Side-chain replacements in an antibody Fv against a Rothia DUF2218 protein

The target is a DUF2218 domain-containing protein from Rothia, possibly one domain of it: MSDYPAPETLHHTSRAVVETSRPQRYVKQMVSHMGRKIPIEQIPGGHRLTFNRDNVFRGYADLLVDDAQDDAARLLLLAYGTDAQNLTAVERALGNHLERFGEREGLKVNFS

The starting Fv, with heavy chain (HC) and light chain (LC) each numbered sequentially: VH: QVQLVQSGAEVKKPGSSVKVSCKASGYTSTTPYIHWVRQAPGQGLEWMGWINTNDGDTQYNEKFKGRVTITADKSTSTAYMELSSLRSEDTAVYYCARSRLDGDYWGQGTTVTVSS VL: DIQMTQSPSSLSASVGDRVTITCKASQNIWSFLAWYQQKPGKAPKSLISSTGYLASGVPSRFSGSGSGTDFTLTISSLQPEDFATYFCQQDYDDPLTFGQGTKVEIK

The two are predicted to dock like this:
């Protein structure tokens, strides 16, 4: 079933919080586009992407929706990498896609 | 290794339909998207659409204006592309493909010849 | 629709030559560009995804670069097996579109 490490065992991590009135719409767009090349599974609150290149596990990305308050809805991006270089690659994949889809809203994605 | 095996060559008359199959073997593919691309003789590649085999969602190239239908049968790991109202300019090799970060897997191609 | 324009449409080169093929998109596609190799009678084969990431098993003499609208495929030292037609393809937006192809002939 899972041949990959549990996400909590990865030590290179970062997160981005993106405030938007449309978090579920952007998640759908990201899943639809990124899922063409990247395995995606549903997890509580959103989706998990598994980054595997050349049969080497590189990391995860979690796309989570937090809409507990109607006018403070947000999209949480969690990035995980097996090393700093792979973490950066995951961050760039997430950021490039979300900034593309949110271009008209002026979305900017900053990982920390 | 994952392979995509397509159905055999077809000769069709104008106005008829063709349905090409694409079966995944090797059961190691994890991405659900299958694309259909065609190549007329001496021409470049033309994307026809994709299907998400998990939920049946599809996207089509507007050029085909509802003449193309892409379906999938999860129980047989097979996708299908049906092109209706065939014209002579639909003569082409039709490919299925599955994308991955490591590179795409392509079927061997199915030649469809439309002639009176 | 995003138009992809390759140049040159064909070229002849000797074994060992450095070969460069360019691809221009009609609008910004960021880095969402792939390269394919096709030999006569065969299906296309992935070479490069996301501008510069080599597909599995592709020799290191192949490289890709560019961003935005201008992209380049380079073969650093042409080999006899590289005789083929090369296509770029954008995967930024549907419909996915291909360049018209560049035929590489070995002299």
């Amino acid at each position: 079933m899972s041949d990959y490490p549990a996400p909590e065992t990865l030590h290179h991590t970062s997160r981005a919080v993106v405030e938007t009135s449309r978090p579920q719409r952007y998640v759908k767009q990201m899943v639809s586009h990124m899922g063409r090349k990247i395995p995606i599974e549903q997890i509580p609150g959103g989706h998990r992407l598994t980054f595997n290149r050349d049969n080497v596990f590189r990391g995860y990305a979690d796309l989570l929706v937090d809409d507990a308050q109607d006018d403070a809805a947000r999209l949480l991006l969690l990035a995980y990498g097996t090393d700093a270089q792979n973490l950066t690659a995951v961050e760039r994949a997430l950021g490039n896609h979300l900034e593309r889809f949110g271009e008209r809203e002026g979305l900017k994605v900053n990982f920390s | 290794q994952v392979q995509l095996v397509q159905s055999g060559a077809e000769v069709k008359k104008p106005g008829s339909s063709v349905k090409v199959s694409c079966k995944a073997s090797g059961y190691t593919s994890t991405t659900p998207y299958i694309h259909w691309v065609r190549q007329a003789p001496g021409q470049g590649l033309e994307w026809m659409g994709w299907i998400n085999t998990n939920d049946g969602d599809t996207q089509y190239n507007e050029k085909f204006k509802g003449r193309v239908t892409i379906t999938a049968d999860k129980s047989t790991s097979t996708a299908y592309m049906e092109l209706s109202s065939l014209r002579s300019e639909d003569t082409a090799v039709y490919y299925c493909a599955r994308s991955r970060l490591d590179g795409d897997y392509w079927g061997q191609g199915t030649t469809v010849t439309v002639s009176s | 629709d995003i138009q992809m324009t390759q140049s040159p449409s064909s070229l002849s080169a000797s074994v060992g030559d450095r070969v460069t093929i360019t691809c221009k998109a009609s609008q910004n596609i960021w880095s969402f560009l792939a390269w394919y190799q096709q030999k006569p009678g065969k299906a296309p084969k992935s070479l490069i995804s996301s501008t510069g990431y080599l597909a599995s098993g592709v020799p290191s003499r192949f490289s890709g670069s560019g961003s935005g609208t201008d992209f380049t495929l380079t073969i650093s030292s042409l080999q006899p097996e590289d005789f083929a037609t090369y296509f770029c393809q954008q995967d930024y937006d549907d419909p996915l579109t291909f360049g018209q192809g560049t035929k590489v002939e070995i002299k």

All structures and outcomes here are computed by a structure prediction model, not measured, and real binding may differ.

1. LC W30 in CDR-L1 rests against target E103, and LC S56 in CDR-L2 grazes target D54. Is binding gained or reduced with LC W30→L + LC S56→F? Prediction: reduced. The model cannot place this variant reliably, so its contacts offer no explanation. The starting design remains the incumbent.

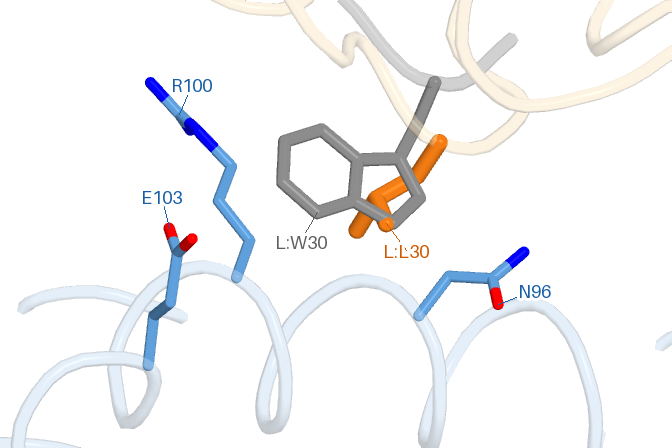
LC W30→L near target N96, R100 and E103, with the old side chain gray, the new one orange and target residues blue. In every panel, a dashed line is a polar contact in that particular model; the discussion ignores those that don't recur across predictions.

2. HC S29 in CDR-H1 has no consistent contact, while LC W30 lies against target E103. If HC S29→F + LC W30→R were adopted, would the pair be worth keeping? Prediction: yes, binding improves. LC R30 meets target E99 and R100 and forms a salt bridge with E99, although HC L101 loses its backbone hydrogen bond to target K37. HC F29 stays off the target. A positive charge beside an acidic stretch of helix is the likelier cause, though it is not tested alone. Both replacements enter the incumbent.

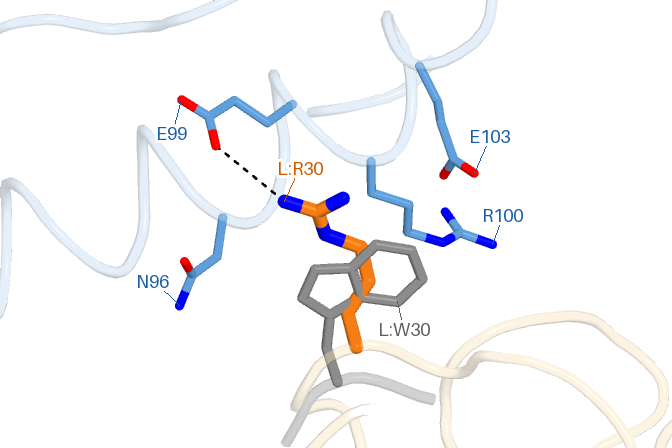
LC W30→R with target N96, E99, R100 and E103.

3. HC W50 in CDR-H2 and LC D94 in CDR-L3 both engage target R36, by packing and a salt bridge respectively, and framework LC S49 brushes target K37. Can you say whether HC W50→P + LC S49→D + LC D94→N raises binding? Prediction: it doesn't; it lowers it sharply. No dependable pose emerges. Taking both an aromatic face and a countercharge from target R36 is plausibly costly, and proline may distort the HC strand.

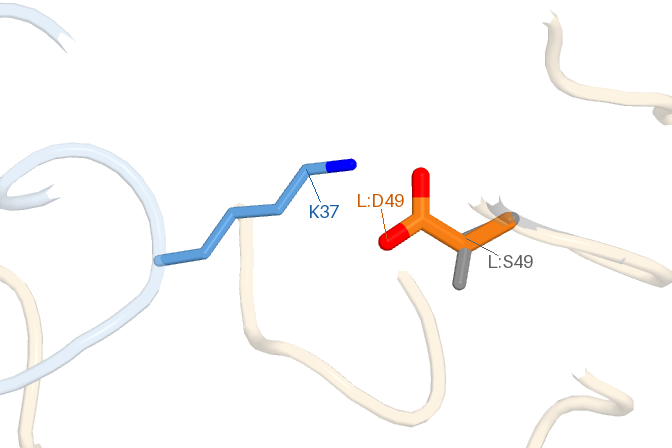
LC S49→D beside target K37, with the variant laid onto the earlier design's pose.

4. HC T30 skims target P39, LC F32 lies against target H33, H97 and R100, and LC Y92 contacts target R100, with a backbone hydrogen bond. Is binding gained or reduced with HC T30→N + LC F32→L + LC Y92→R? Prediction: greatly reduced. The placement is uncertain, so any reason is tentative: two aromatic rings leave target R100, and a like charge arrives beside it.

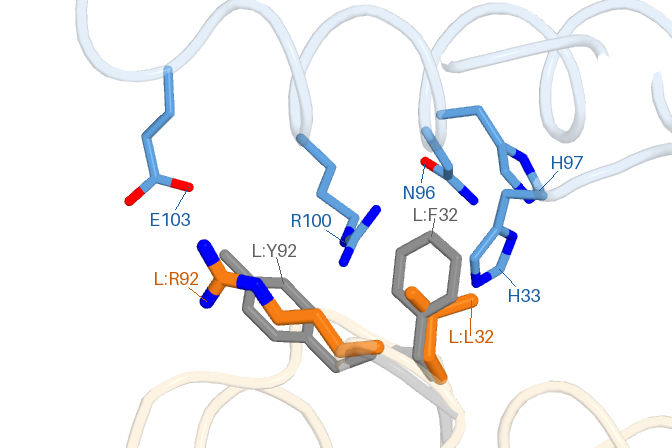
LC F32→L + LC Y92→R, laid onto the earlier design's pose, with target H33, N96, H97, R100 and E103.

5. In CDR-H3, HC R100 grazes target K37, N52 and N55, while HC L101 touches target I38 and F51 and hydrogen-bonds through its backbone to target R53. LC T51 in CDR-L2 has no regular partner. Would HC R100→T + HC L101→I + LC T51→F be worth keeping? Prediction: yes, binding improves greatly. LC F51 fits against target K37, I38, A93 and H97, HC I101 restores the backbone bond to target K37, and HC T100 only brushes that lysine. Covering unused, partly nonpolar surface with a ring probably helps, as may removing a positive charge near target K37. All three carry forward, and the credit cannot be divided.

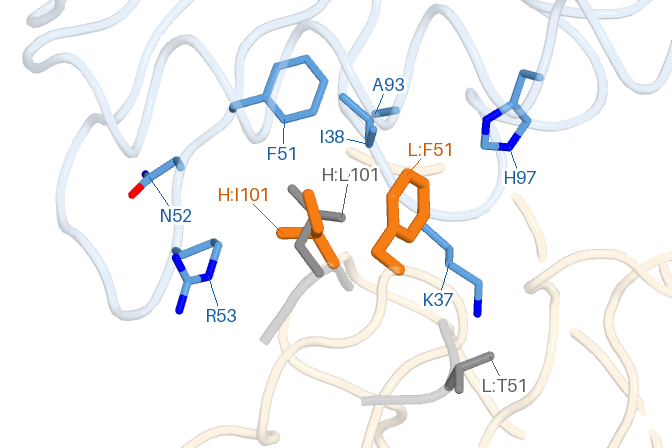
HC L101→I + LC T51→F among target K37, I38, F51, N52, R53, A93 and H97.

6. HC I101 bonds to the target K37 backbone and touches target I38, F51 and R53. LC F32 covers target H33, N96, H97 and R100, and LC Y53 meets target R53 and A89. Does HC I101→Y + LC F32→S + LC Y53→F raise binding? Prediction: it doesn't; it lowers it. The pose shifts and both new rings reach target F51 and R58, but LC S32 hardly reaches even target R100. The new contacts apparently fail to make up for the ring lost from the helices.

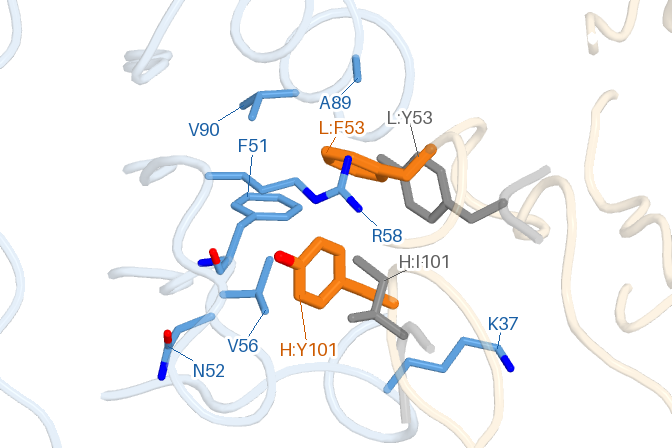
HC I101→Y + LC Y53→F with target K37, F51, N52, V56, R58, A89 and V90.

7. HC S99 lightly touches target R36 and K37, while HC I101 and LC F51 both contact target K37 and I38. Is binding gained or reduced with HC S99→N + HC I101→H + LC F51→L? Prediction: greatly reduced. HC N99 meets target K37. HC H101 keeps the backbone bond but trades target I38 and F51 for a hydrogen bond to the target N52 backbone, and LC L51 falls short of target A93 and H97. Lost nonpolar contact is the likely cost.

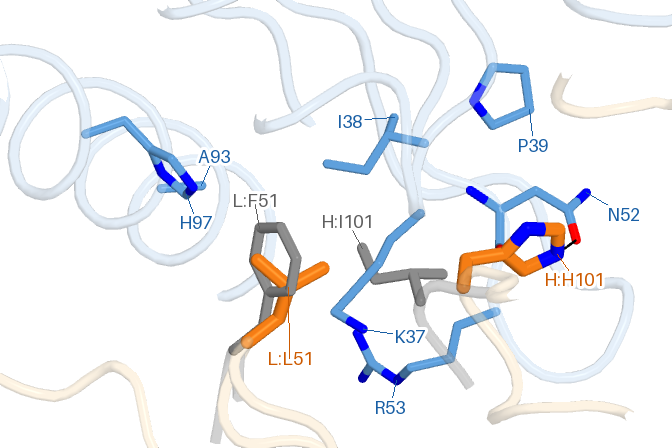
HC I101→H + LC F51→L with target K37, I38, P39, N52, R53, A93 and H97.

8. HC D102 lies against target R53 and hydrogen-bonds to the target D54 backbone, despite that residue's like charge. LC D94 pairs with target R36. Would HC D102→G + LC D94→N be worth adopting? Prediction: no, binding declines steeply. HC G102 offers only a backbone bond to target R53, LC N94 scarcely meets target R36, and HC I101 loses its bond to target K37. LC D91 picks up a salt bridge to target R36, but this seems not to compensate for removing two acids from a basic surface.

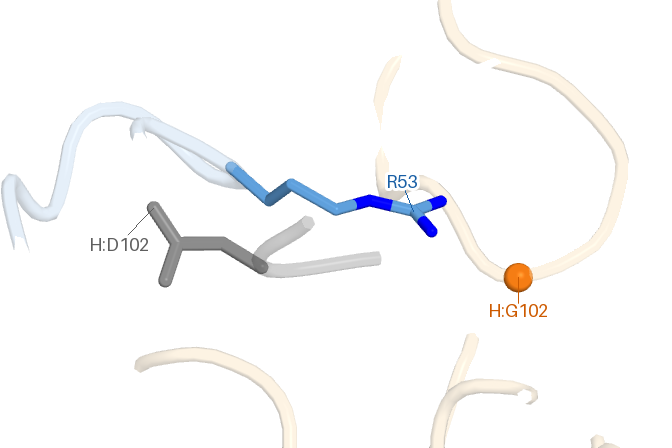
HC D102→G at target R53, with the old binder laid onto the new pose.

9. HC D57 in CDR-H2 has no lasting contact, and HC T100 just brushes target K37. Can you say whether HC D57→E + HC T100→I raises binding? Prediction: it doesn't; it lowers it sharply. The contacts at both positions are essentially unchanged and leave the drop unexplained.

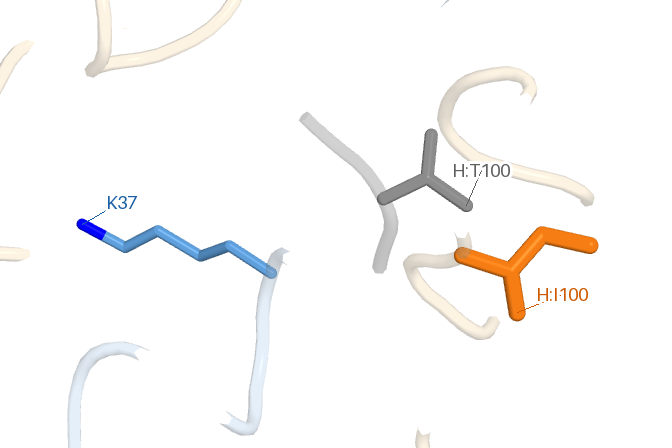
HC T100→I near target K37.

10. HC S99 sits at the fringe of target R36 and K37, and HC T100 at the fringe of K37. Is binding gained or reduced with HC S99→Q + HC T100→H? Prediction: gained. HC Q99 settles against both target residues, while HC H100 touches them only lightly. LC F51 adds target M34, though HC I101 leaves target F51 and LC Y53 leaves target A89. Glutamine's reach may let it fill space beside the two basic side chains without adding charge. Both replacements join the incumbent.

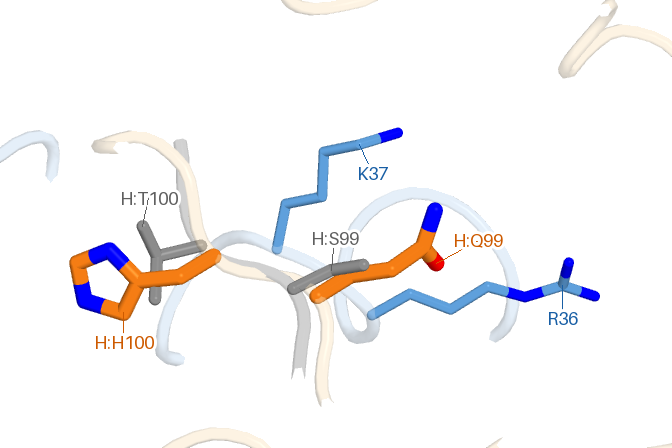
HC S99→Q + HC T100→H with target R36 and K37.

11. HC D102 engages target R53 and D54, and LC F51 spans target M34, K37, I38, A93 and H97. If HC D102→S + LC F51→I were adopted, would they be worth keeping? Prediction: no, binding falls far. HC S102 keeps the hydrogen bond to target D54 but loses target R53. LC I51 makes no consistent contact, and LC S50 loses its hydrogen bond to target K37. Together with the threonine and leucine seen at LC 51, this suggests that spanning the site takes a ring's reach.

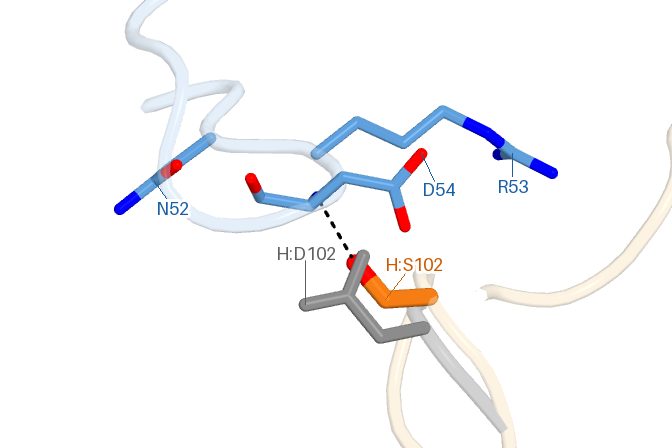
HC D102→S with target N52, R53 and D54.

12. LC S31 grazes target N96, and LC D93 forms a salt bridge with target R100. Does LC S31→F + LC D93→I raise binding? Prediction: it doesn't; it lowers it greatly. LC F31 leans on target N96, but LC I93 hardly meets target R100, and HC T31 leaves target P39. The added packing is probably a poor exchange for the charge pair.

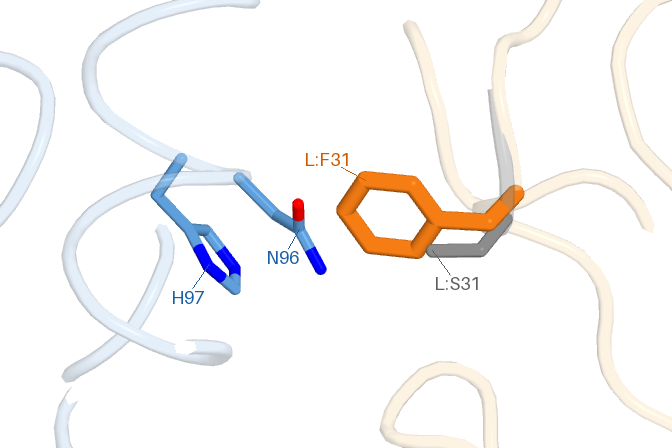
LC S31→F beside target N96 and H97.

13. HC D102 and LC Y53 both lie against target R53, and LC L96 brushes target R36. Is binding gained or reduced with HC D102→G + LC Y53→G + LC L96→N? Prediction: greatly reduced. HC G102 is nearly out of contact, LC N96 remains marginal, and HC Q99 leaves target R36. LC G52 and G53 form backbone hydrogen bonds to target R53, which apparently cannot replace the two side chains that flanked it.

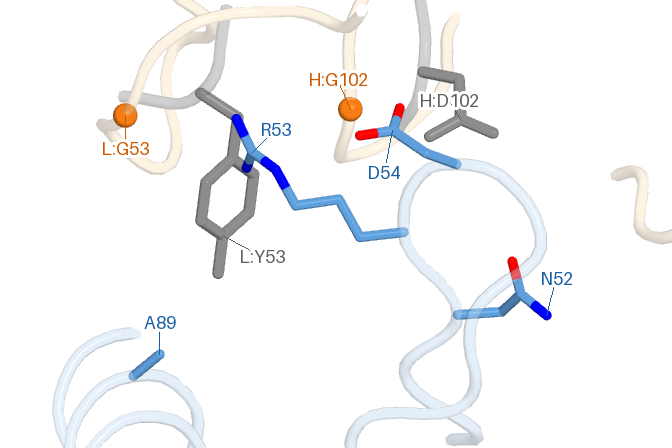
HC D102→G + LC Y53→G with target N52, R53, D54 and A89.

14. LC Y92 rests on target R100 and hydrogen-bonds to it and to target E103, while LC D94 pairs with target R36. Would LC Y92→I + LC D94→T be worth keeping? Prediction: no, binding declines. LC I92 still touches target R100 but loses both hydrogen bonds, and LC T94 disengages. LC D91 again pairs with target R36, yet the lost polar contacts seem to matter more.

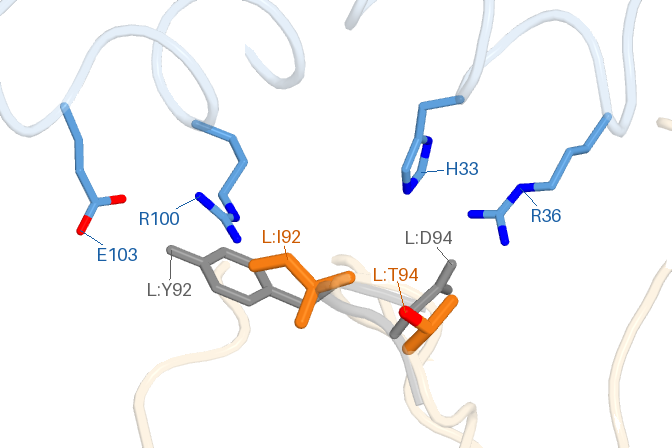
LC Y92→I + LC D94→T with target H33, R36, R100 and E103.

15. LC Y53 contacts target R53, and LC S56 hydrogen-bonds to target D54. Can you say whether LC Y53→F + LC S56→P raises binding? Prediction: it doesn't; it lowers it sharply. With both hydroxyls gone, LC F53 meets target R58 and A89, and LC P56 meets target R53. HC D102 gains a salt bridge to target R58, but HC I101 loses its backbone bond to target K37 and HC Q99 leaves target R36. These CDR-L2 changes may unseat CDR-H3.

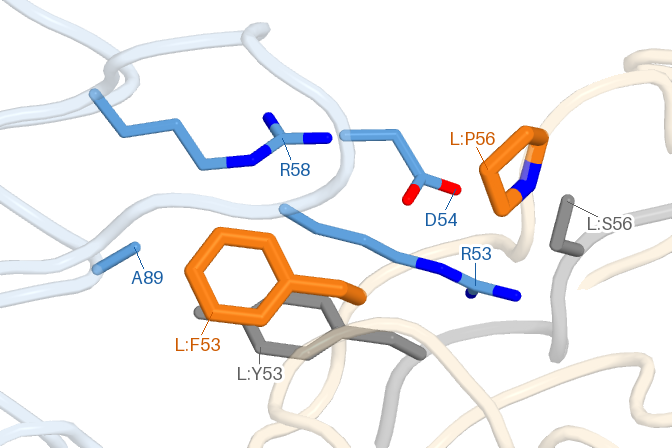
LC Y53→F + LC S56→P with target R53, D54, R58 and A89.

16. HC H35 skims target R36, and LC S50 hydrogen-bonds to target K37. Is binding gained or reduced with HC H35→Q + LC S50→D? Prediction: neither; it is about the same. HC Q35 makes no regular contact, and LC D50 only grazes target H33 and K37, so an acid near a lysine does not guarantee a salt bridge. LC D91 gains one with target R36 while LC R30 loses one with target E99, perhaps evening things out. The incumbent stays.

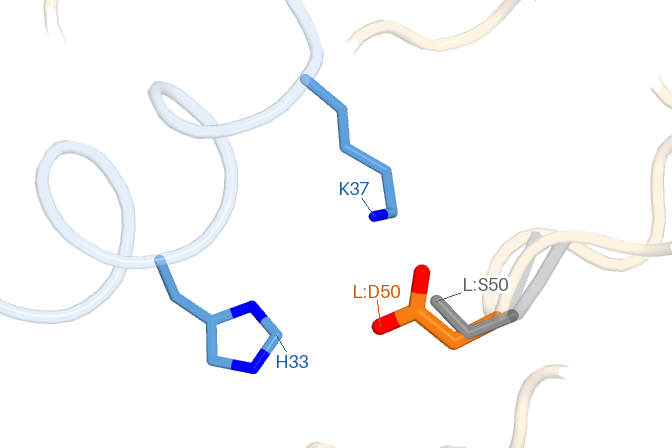
LC S50→D near target H33 and K37.

17. HC I101 bonds to the target K37 backbone and touches target I38 and R53, while LC Y92 engages target R100 and E103. If HC I101→M + LC Y92→L were adopted, would they be worth keeping? Prediction: no, binding declines. HC M101 contacts target K37, I38 and F51 without the backbone bond. LC L92 still touches target R100 and gains a backbone bond to target H33, but gives up the hydrogen bonds to target R100 and E103. Keeping nonpolar contact seems insufficient when those bonds go.

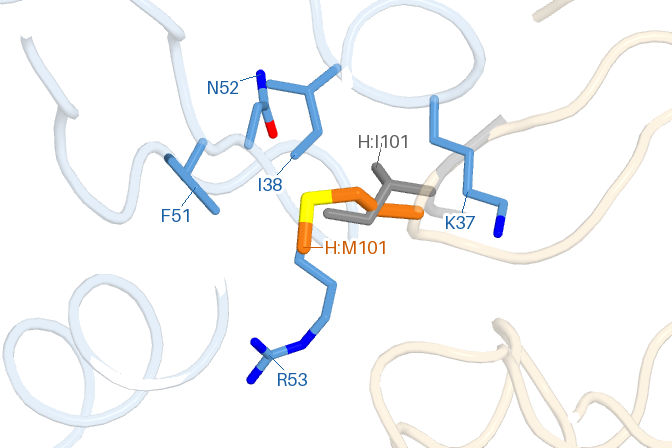
HC I101→M with target K37, I38, F51, N52 and R53.

18. HC P32 brushes target G35, LC S31 brushes target N96, and LC Y92 engages target R100 and E103. Does HC P32→E + LC S31→T + LC Y92→T raise binding? Prediction: it doesn't; it lowers it greatly. HC E32 reaches target R36 and K37, but neighbouring HC T31 loses target R36, K37 and I38, perhaps because proline held CDR-H1 in shape. LC T31 stays marginal, and LC T92 has only a hydrogen bond to target R100.

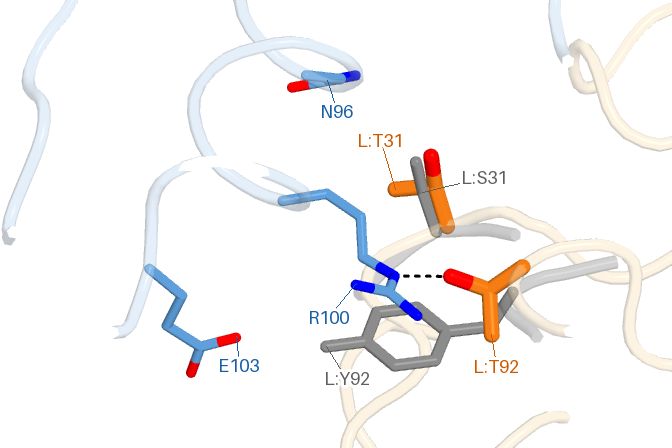
LC Y92→T + LC S31→T with target N96, R100 and E103.

The best design overall is variant 10, with a confidently modelled interface and far better predicted binding than the start. It carries HC S29→F + HC S99→Q + HC R100→H + HC L101→I + LC W30→R + LC T51→F.

Its sequence is: VH: QVQLVQSGAEVKKPGSSVKVSCKASGYTFTTPYIHWVRQAPGQGLEWMGWINTNDGDTQYNEKFKGRVTITADKSTSTAYMELSSLRSEDTAVYYCARQHIDGDYWGQGTTVTVSS VL: DIQMTQSPSSLSASVGDRVTITCKASQNIRSFLAWYQQKPGKAPKSLISSFGYLASGVPSRFSGSGSGTDFTLTISSLQPEDFATYFCQQDYDDPLTFGQGTKVEIK

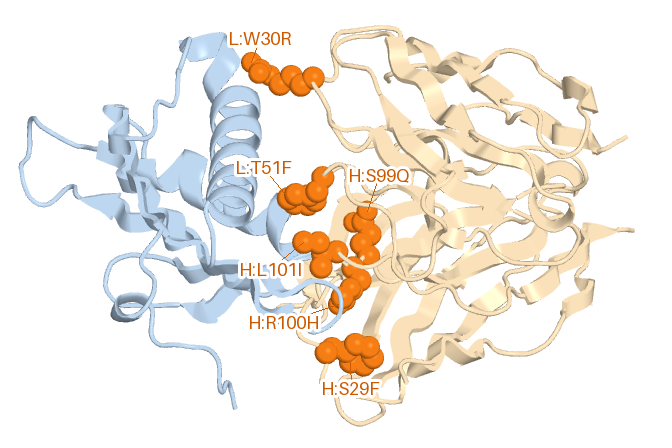
The whole final complex, with the target pale blue, the binder pale orange and side chains that differ from the start as orange spheres.

Because replacements always come in groups, the preferences at single positions are inferences. The predictions favor acids facing the target's basic helical residues: LC D94 at target R36, LC D91 at target K37 and LC D93 at target R100. Target R36 is further enclosed by HC Y33, W50 and Q99, and HC T30 and T31 cover the stretch running to target P39. The charge preference reverses at target E99 and E103, where LC R30 pairs with both.

They also favor aromatic rings against the helices: LC F51 across target M34, K37, I38, A93 and H97, LC F32 over target H33, N96, H97 and R100, and LC Y92 on target R100, with a hydrogen bond to target E103. HC 101 suits a branched nonpolar residue that covers target I38 and keeps the backbone bond to target K37. Target R53 and D54 are best served here by HC D102, LC Y53 and LC S56, despite the like charges of the two aspartates.

The predictions argue against shrinking those rings, neutralizing HC D102, LC D93 or LC D94, stripping the hydroxyls from LC Y53 and S56, and accepting new peripheral contacts at the expense of those on target R36, K37 and R100.